Student: The target is a PTS EIIA type-2 domain-containing protein from Acidobacteriota.

Target sequence: MKIQTLIKSDHVYLSLQASDRAEALKIVSELTAPAVKLSAEVVEQGLLEREALGSTAIGGGFAIPHCKLRGLNEIAVTLARFRTPVTFGSPEGEGVRFLFVVLSPPDQPALHLQVLSQIARTLKDDVIRHRLLEVEDPVELIEIVKRAADGENL

Starting minibinder: MSESEREKRKRRFNMRLLRFLIQEAIEYIEEMEEESDEEEEEDEEEFEEVLEILRKAIALFLKA

This is the structural model for those sequences.
Amino acid sequence: MKIQTLIKSDHVYLSLQASDRAEALKIVSELTAPAVKLSAEVVEQGLLEREALGSTAIGGGFAIPHCKLRGLNEIAVTLARFRTPVTFGSPEGEGVRFLFVVLSPPDQPALHLQVLSQIARTLKDDVIRHRLLEVEDPVELIEIVKRAADGENL
Amino acid sequence: MSESEREKRKRRFNMRLLRFLIQEAIEYIEEMEEESDEEEEEDEEEFEEVLEILRKAIALFLKA
């Protein structure tokens, strides 16, 4: 499955504000919960429990919060950008502004890993990373991710 | 910054991305080791899929 079929324009949020990691995860949980038909508290707990095992921050201002949730039937991907950096436990202590949030059914681990791999492919290119932090149009942002994840057309 | 230093930073970042994927794949493997006999055939197909994802990631992130 290609990540571009999972990212919809109403799941992209570009002007969020949070003071810390816990608030950031609560906000994205509240934003994603209606689309996955789970309570925000269930989503938030799943993300917090996964993050407690080790930060999902990878550097460059990015993190990939993710978890497996019972009751979920398909993978959900949400893109969330914050106006100011949020402390997330990044490798060099830098703040995080951009989240790829991945919620997965517990019975599809290969698909879960495939989506995470496509996100990592997107983030490999430093030009793409800078554009993701600067682009103002959600439609343009989605196109950047789709092209970068494809690899063959870049 | 020199070209050599830029390439070192790019490589270091790519290694973090690869490490991230490997750690997630290890979690998957540990879950598979605990499954029942009835699920073995479906697990084998999915395991091969995970292996292919890892092969592609290694090739992508470590090639010059």
């Amino acid at each position: 499955m290609k990540i571009q079929t999972l990212i919809k324009s109403d799941h992209v949020y570009l002007s969020l504000q949070a003071s810390d990691r816990a608030e950031a995860l609560k906000i994205v949980s509240e934003l994603t919960a209606p689309a996955v038909k789970l309570s925000a508290e269930v989503v938030e707990q799943g993300l917090l429990e996964r993050e407690a095992l080790g930060s999902t921050a990878i550097g460059g201002g990015f993190a990939i919060p993710h978890c497996k949730l019972r009751g979920l039937n398909e993978i959900a991907v949400t893109l969330a950008r914050f106006r100011t950096p949020v402390t997330f436990g990044s490798p060099e202590g830098e703040g995080v502004r951009f989240l790829f949030v991945v919620l997965s059914p517990p019975d599809q681990p290969a698909l879960h890993l495939q989506v995470l791999s496509q996100i990592a492919r997107t983030l490999k290119d430093d030009v793409i990373r800078h554009r993701l932090l600067e682009v103002e149009d959600p439609v343009e942002l989605i196109e950047i991710v789709k092209r970068a994840a494809d690899g063959e057309n870049l | 910054m020199s070209e050599s230093e830029r390439e070192k930073r790019k490589r270091r970042f790519n290694m973090r991305l690869l490490r991230f994927l490997i750690q997630e794949a290890i979690e998957y493997i540990e879950e598979m080791e605990e499954e029942s006999d009835e699920e073995e055939e479906e697990d084998e197909e999915e395991f091969e899929e995970v292996l292919e994802i890892l092969r592609k990631a290694i090739a992508l992130f470590l090639k010059a």

Tutor: All structures and binding outcomes here are computed predictions, not measurements.

Student: Is the binder variant with N14W and E46V likely to gain or lose affinity?

Tutor: Likely to lose it. On the binder's first helix, W14 keeps N14's contact with target K124 and adds a hydrogen bond to its backbone. On the second helix, V46 still touches target A110 but gives up E46's backbone hydrogen bond there and its contact with target P109. That may be the cost, though the edits aren't separated. The starting design remains the template, the best so far, on which edits are made.

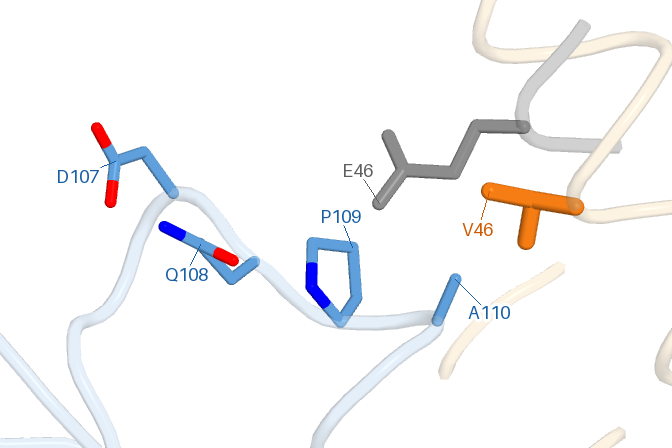
E46V near target P109 and A110, with the old side chain gray, the new one orange and target residues blue. Dashes in these pictures mark polar contacts in a single prediction; some don't hold up in repeat predictions, and the text doesn't count them.

Student: Does R12Y with F61T retain, exceed or fall short of the template's binding?

Tutor: It is predicted to fall far short, with no reliable bound structure. In the template, binder R12 forms a salt bridge with target E92, and binder F61 rests against target A120 and K124. Tyrosine lacks the charge and threonine the broad ring, so either could be responsible.

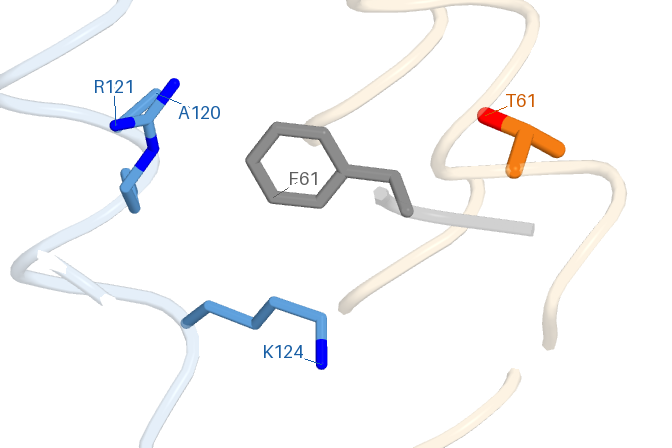
F61T laid onto the template's pose, beside target A120, R121 and K124.

Student: Should I prioritize E31Q with A57R?

Tutor: No, predicted binding falls. Binder Q31 trades a salt bridge with target K68 for hydrogen bonds to K68 and the target's P106 backbone. Binder A57 had no steady contact, while R57 sits against target R121, positive beside positive. Both edits plausibly worsen the charge match.

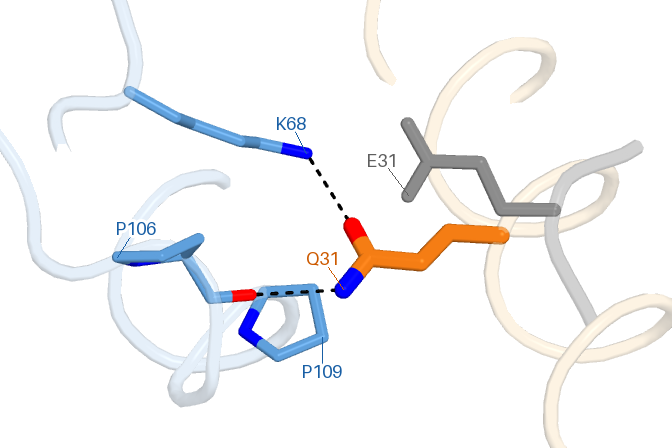
E31Q with target K68, P106 and P109.

Student: What is the expected outcome of F13E with E24H?

Tutor: Probably greatly diminished binding, and the model cannot place the binder with confidence. Binder F13 lay against target I58, G59 and R129, while binder E24 paired with target R50 and hydrogen-bonded to H66. An acid near the oily I58 or a ring crowding H66 could be at fault.

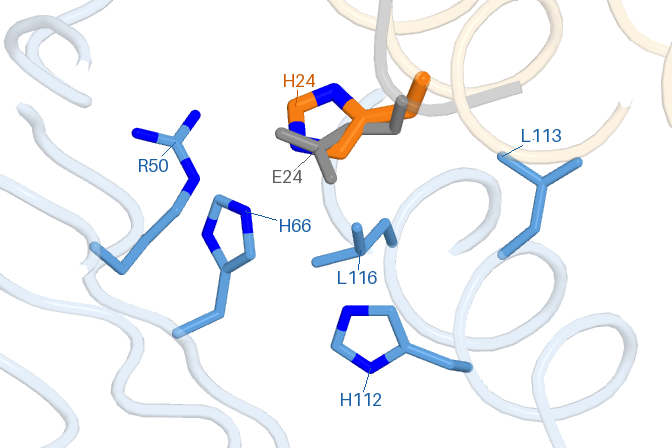
E24H among target R50, H66 and L116.

Student: Assume E46S and E49K are introduced. Is binding predicted to drop?

Tutor: Yes, it is. Binder K49 touches target A110 just as E49 did, but the short S46 only grazes A110, losing the backbone hydrogen bond and the contact with target P109. That suggests reach matters at 46, although the charge reversal at 49 may contribute.

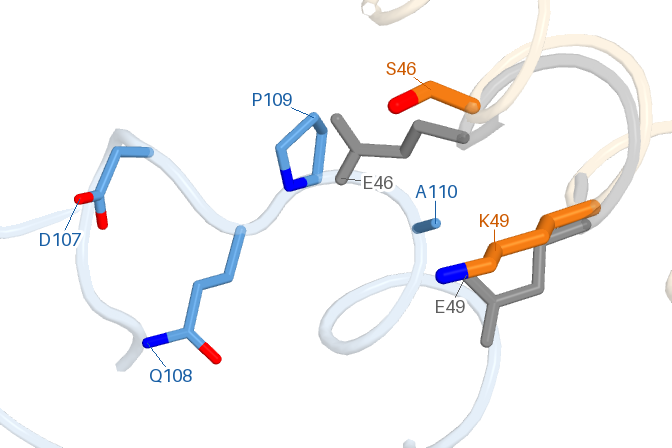
E46S and E49K near target P109 and A110.

Student: Is R16I bad news for binding?

Tutor: Neither good nor bad, by prediction. Binder 16 loses its salt bridge with target E92, keeps target P91 and gains target I58. Nonpolar contact seems to compensate for the charge pair. The template keeps R16.

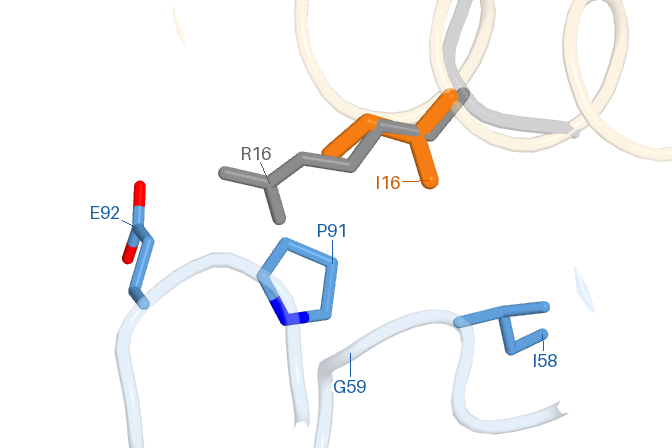
R16I with target I58, P91 and E92.

Student: Is L17D likely to gain or lose affinity?

Tutor: Likely to lose a great deal, with no convincing complex predicted. Binder L17 nestles among target I58, A120, L123 and K124. Aspartate would put a charge in this largely nonpolar hollow, probably shedding water with little in return.

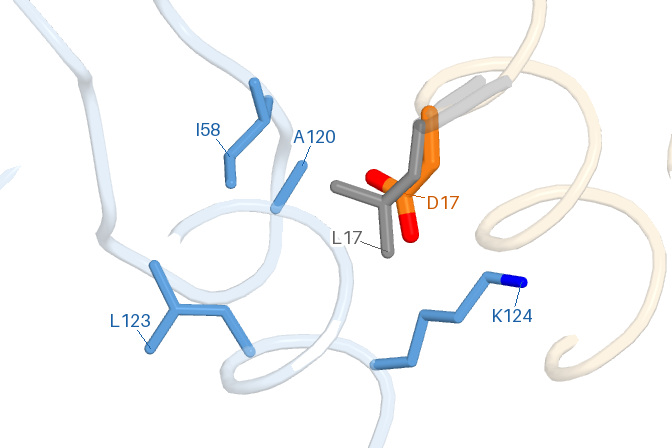
L17D among target I58, A120, L123 and K124.

Student: How does E24M with E31R compare with the template?

Tutor: Its predicted binding falls short. Binder M24 still lies against target H66 and L116, but without the bonds to R50 and H66. Binder R31 reaches the target's P106 backbone, yet puts a positive charge by K68, where E31 formed a salt bridge. Repulsion is plausible, but the blame can't be divided.

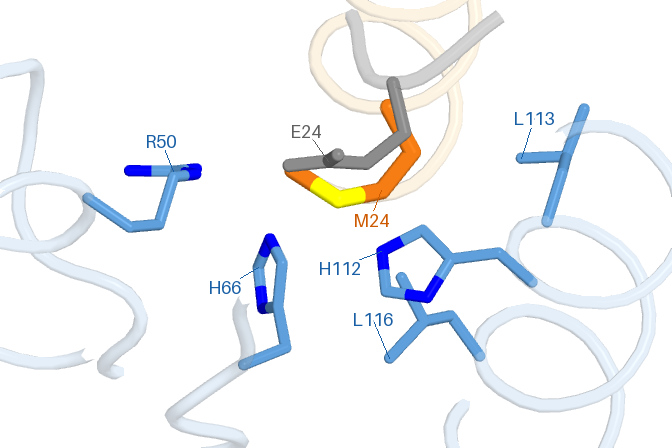
E24M beside target R50, H66 and L116.

Student: Is L17F with V50A worth prioritizing?

Tutor: No, predicted binding falls sharply and the pose becomes uncertain. Phenylalanine may be too bulky for binder L17's hollow, while alanine trims binder V50, which touched target A110 and L113. Either could spoil the fit.

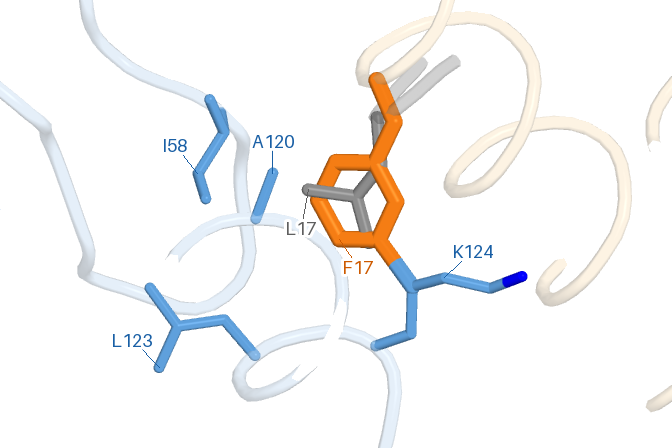
L17F with target I58, A120, L123 and K124.

Student: What should I expect from E46Q with F47M?

Tutor: Probably improved binding. Binder Q46 keeps the contact with target P109 and the hydrogen bond to the A110 backbone, which needs no charge. Binder 47 has no steady target contact before or after, but binder I53 now meets target A110, and binder L54 meets target L113. The second helix may settle better, through either edit. This becomes the template.

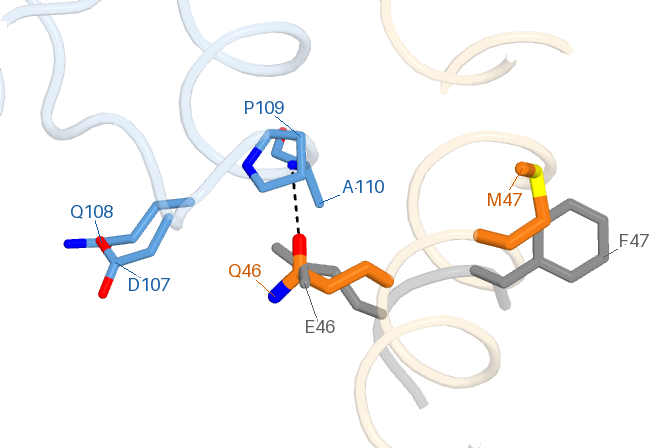
E46Q and F47M, with target P109 and A110.

Student: Suppose L17W and Q46F go in. Is binding predicted to drop?

Tutor: Yes, steeply, and no dependable pose emerges. Tryptophan probably overfills binder L17's place between target I58, A120 and K124. Phenylalanine also cannot make binder Q46's hydrogen bond to the target backbone.

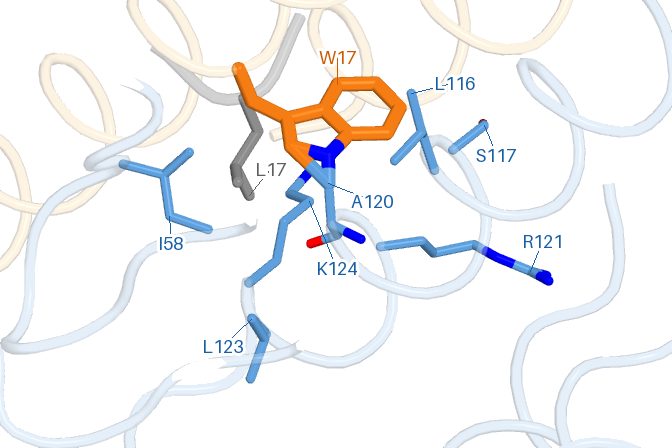
L17W among target I58, A120 and K124.

Student: Is Q46W bad news?

Tutor: Yes, it is expected to weaken binding. Binder W46 holds no steady contact, where glutamine engaged target P109 and A110. Binder V50 also loses A110, and binder L54 loses target L113. This edge appears to suit a slender polar side chain better than a large ring.

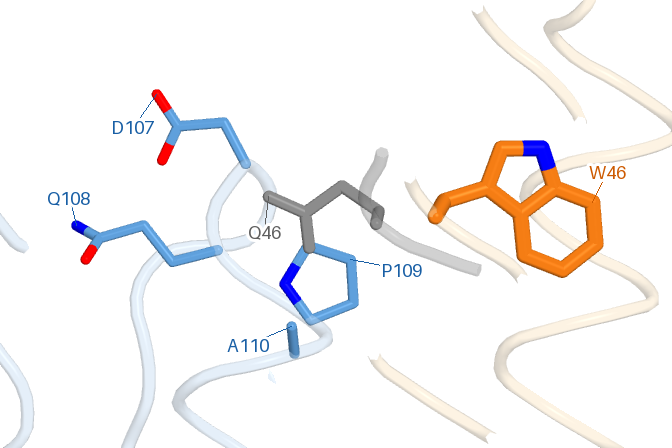
Q46W near target P109 and A110.

Student: Would R16W with F20Y likely gain or lose affinity?

Tutor: Likely lose much of it, with no trustworthy placement. Binder F20 fits among target I58, I64, H66 and L116, where an added hydroxyl may be hard to bury. Binder R16's salt bridge proved dispensable with isoleucine, so I suspect that hydroxyl or tryptophan's bulk.

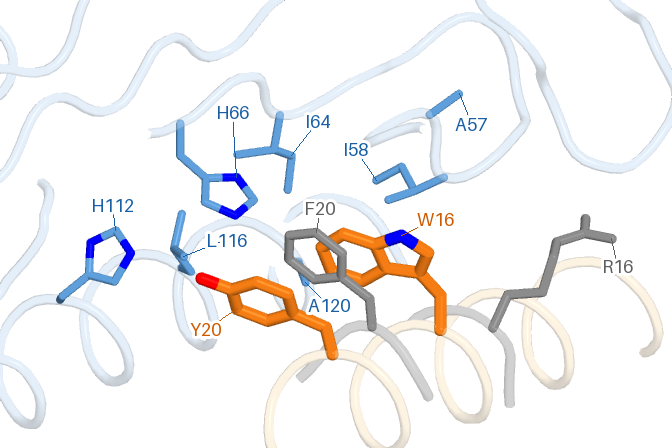
F20Y and R16W, with target I58, I64, H66 and L116.

Student: Does R16I retain the binding of the current template?

Tutor: It is predicted to retain it. Binder I16 again exchanges the salt bridge with target E92 for contact with I58, while binder L54 slips off target L113. The trade looks even, and R16 stays.

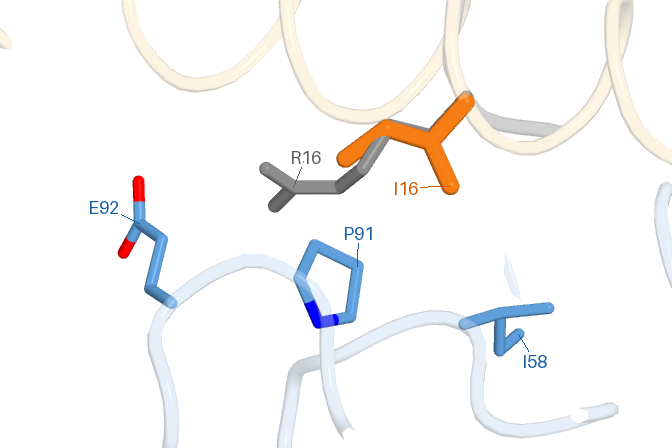
R16I beside target I58, P91 and E92.

Student: Should I prioritize L17A with Q46F?

Tutor: No, predicted binding falls. Binder A17 only brushes target A120, leaving the hollow underfilled. Binder F46 touches target P109 and A110 without the hydrogen bond, and the second helix loses other contacts. The decline is milder than when L17W accompanied Q46F, so too little bulk at 17 seems less harmful than too much.

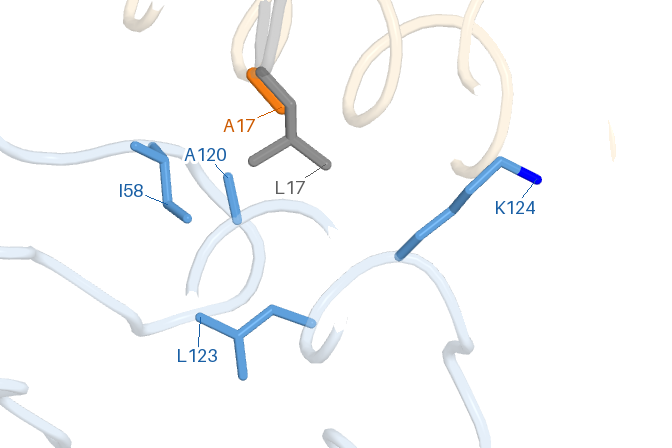
L17A with target I58, A120, L123 and K124.

Student: What is the expected outcome of V50I with K56Y?

Tutor: Probably greatly diminished binding. Binder Y56 hydrogen-bonds to target R121, where K56 had no steady contact. But binder I50 keeps only target L113, and binder Q46's hydrogen bond and I53's contact with target A110 disappear. Either larger residue might unseat the helix.

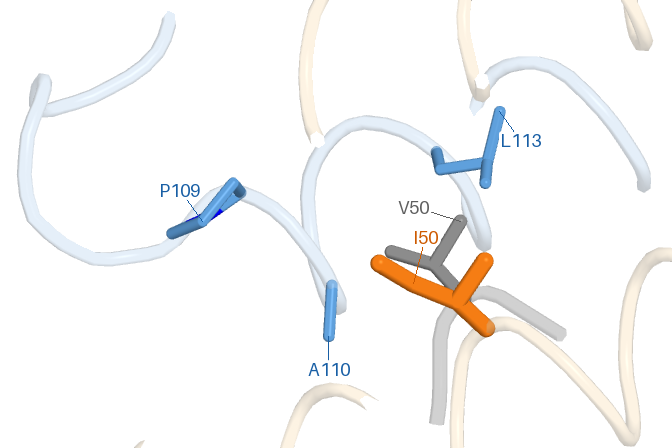
V50I near target P109, A110 and L113.

Student: Assume F13K and L60Y are introduced. Is binding predicted to drop?

Tutor: No, it's predicted to rise. Binder 13 leaves target I58, G59 and L123, and as lysine forms a salt bridge with D126 and a hydrogen bond to the K124 backbone, despite the like charge of R129 nearby. Binder Y60 keeps leucine's contacts with target R121 and K124, and its backbone now hydrogen-bonds to K124. These polar links may explain the gain, and both edits enter the template.

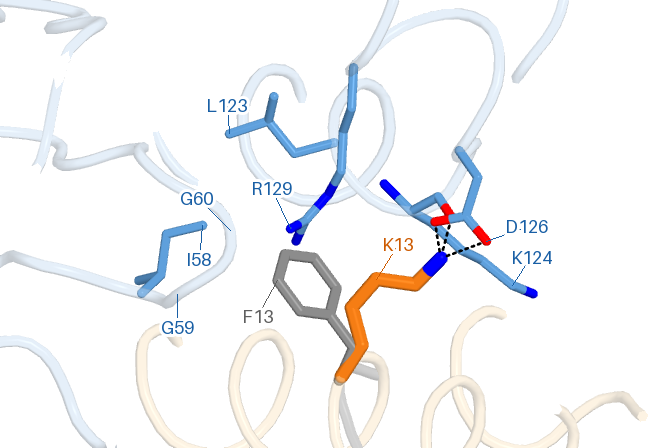
F13K with target K124, D126 and R129.

Student: Is V50A alone bad news?

Tutor: Yes, the predicted loss is large. Binder V50 sat against target A110 and L113, whereas alanine scarcely reaches L113. Valine probably fills a snug gap, and its loss could have been enough to undermine the earlier pairing with L17F.

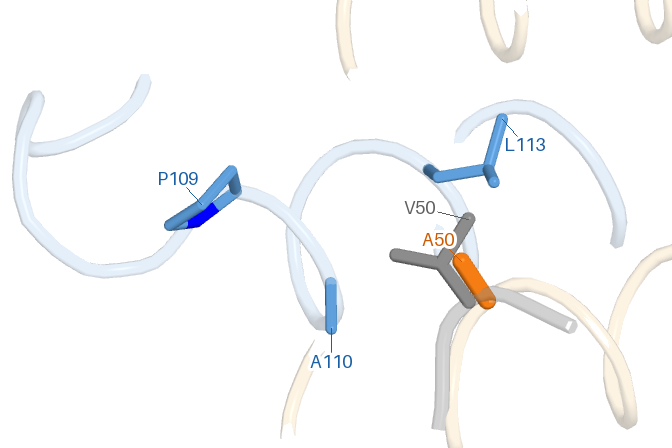
V50A beside target P109, A110 and L113.

Student: Is E24A likely to gain or lose affinity?

Tutor: Likely to gain. Binder A24 gives up the salt bridge with target R50 and the hydrogen bond to H66, and only skims target L113 and L116. However, binder E27 now contacts R50 and hydrogen-bonds to H66. A small residue may make room for this neighbor, as histidine and methionine might not. The edit is kept.

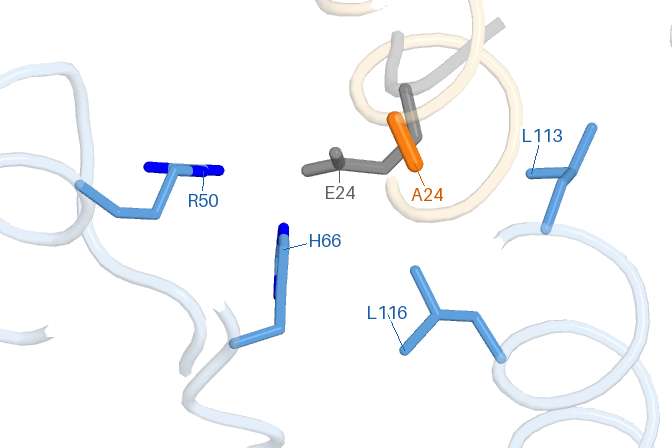
E24A with target R50, H66, L113 and L116.

Student: Which design comes out best?

Tutor: The one carrying F13K, E24A, E46Q, F47M and L60Y. It has a confidently modelled interface and is predicted to bind far better than the start.

Its sequence: MSESEREKRKRRKNMRLLRFLIQAAIEYIEEMEEESDEEEEEDEEQMEEVLEILRKAIAYFLKA

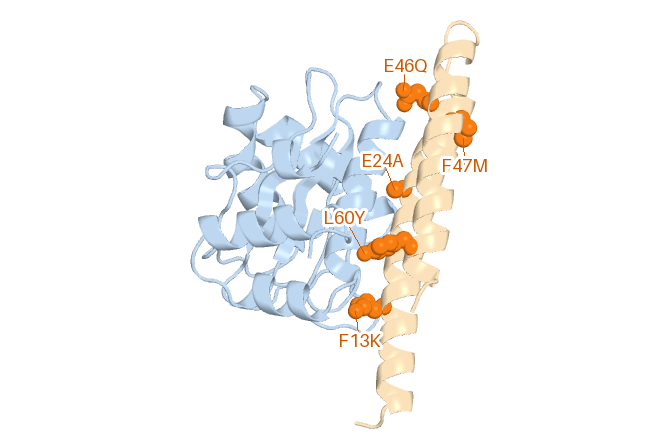
The final complex, with the target pale blue, the binder pale orange and side chains that differ from the start as orange spheres.

Student: What does this target want from a binder?

Tutor: The predictions favor a closely fitted nonpolar core. Binder L17, F20 and L21 cover the target surface around I58, L116 and A120, binder V50 and I53 meet target A110 and L113, and binder F61 lies by target A120 and K124. Leucine at 17 and valine at 50 have the clearest support from single edits.

Around that core, they favor matched polar partners: binder K13 for target D126, E27 for target R50 and H66, E31 for target K68, and Q46 for the target's A110 backbone. A small residue suits binder 24, and 16 accepts arginine or isoleucine. Binder K13 with Y60, and Q46 with M47, are supported only as pairs.

They disfavor an acid or large ring at binder 17, shrinking 50 and tryptophan at 46. Less certainly, they argue against a hydroxyl at 20 and positive charges facing target K68 or R121.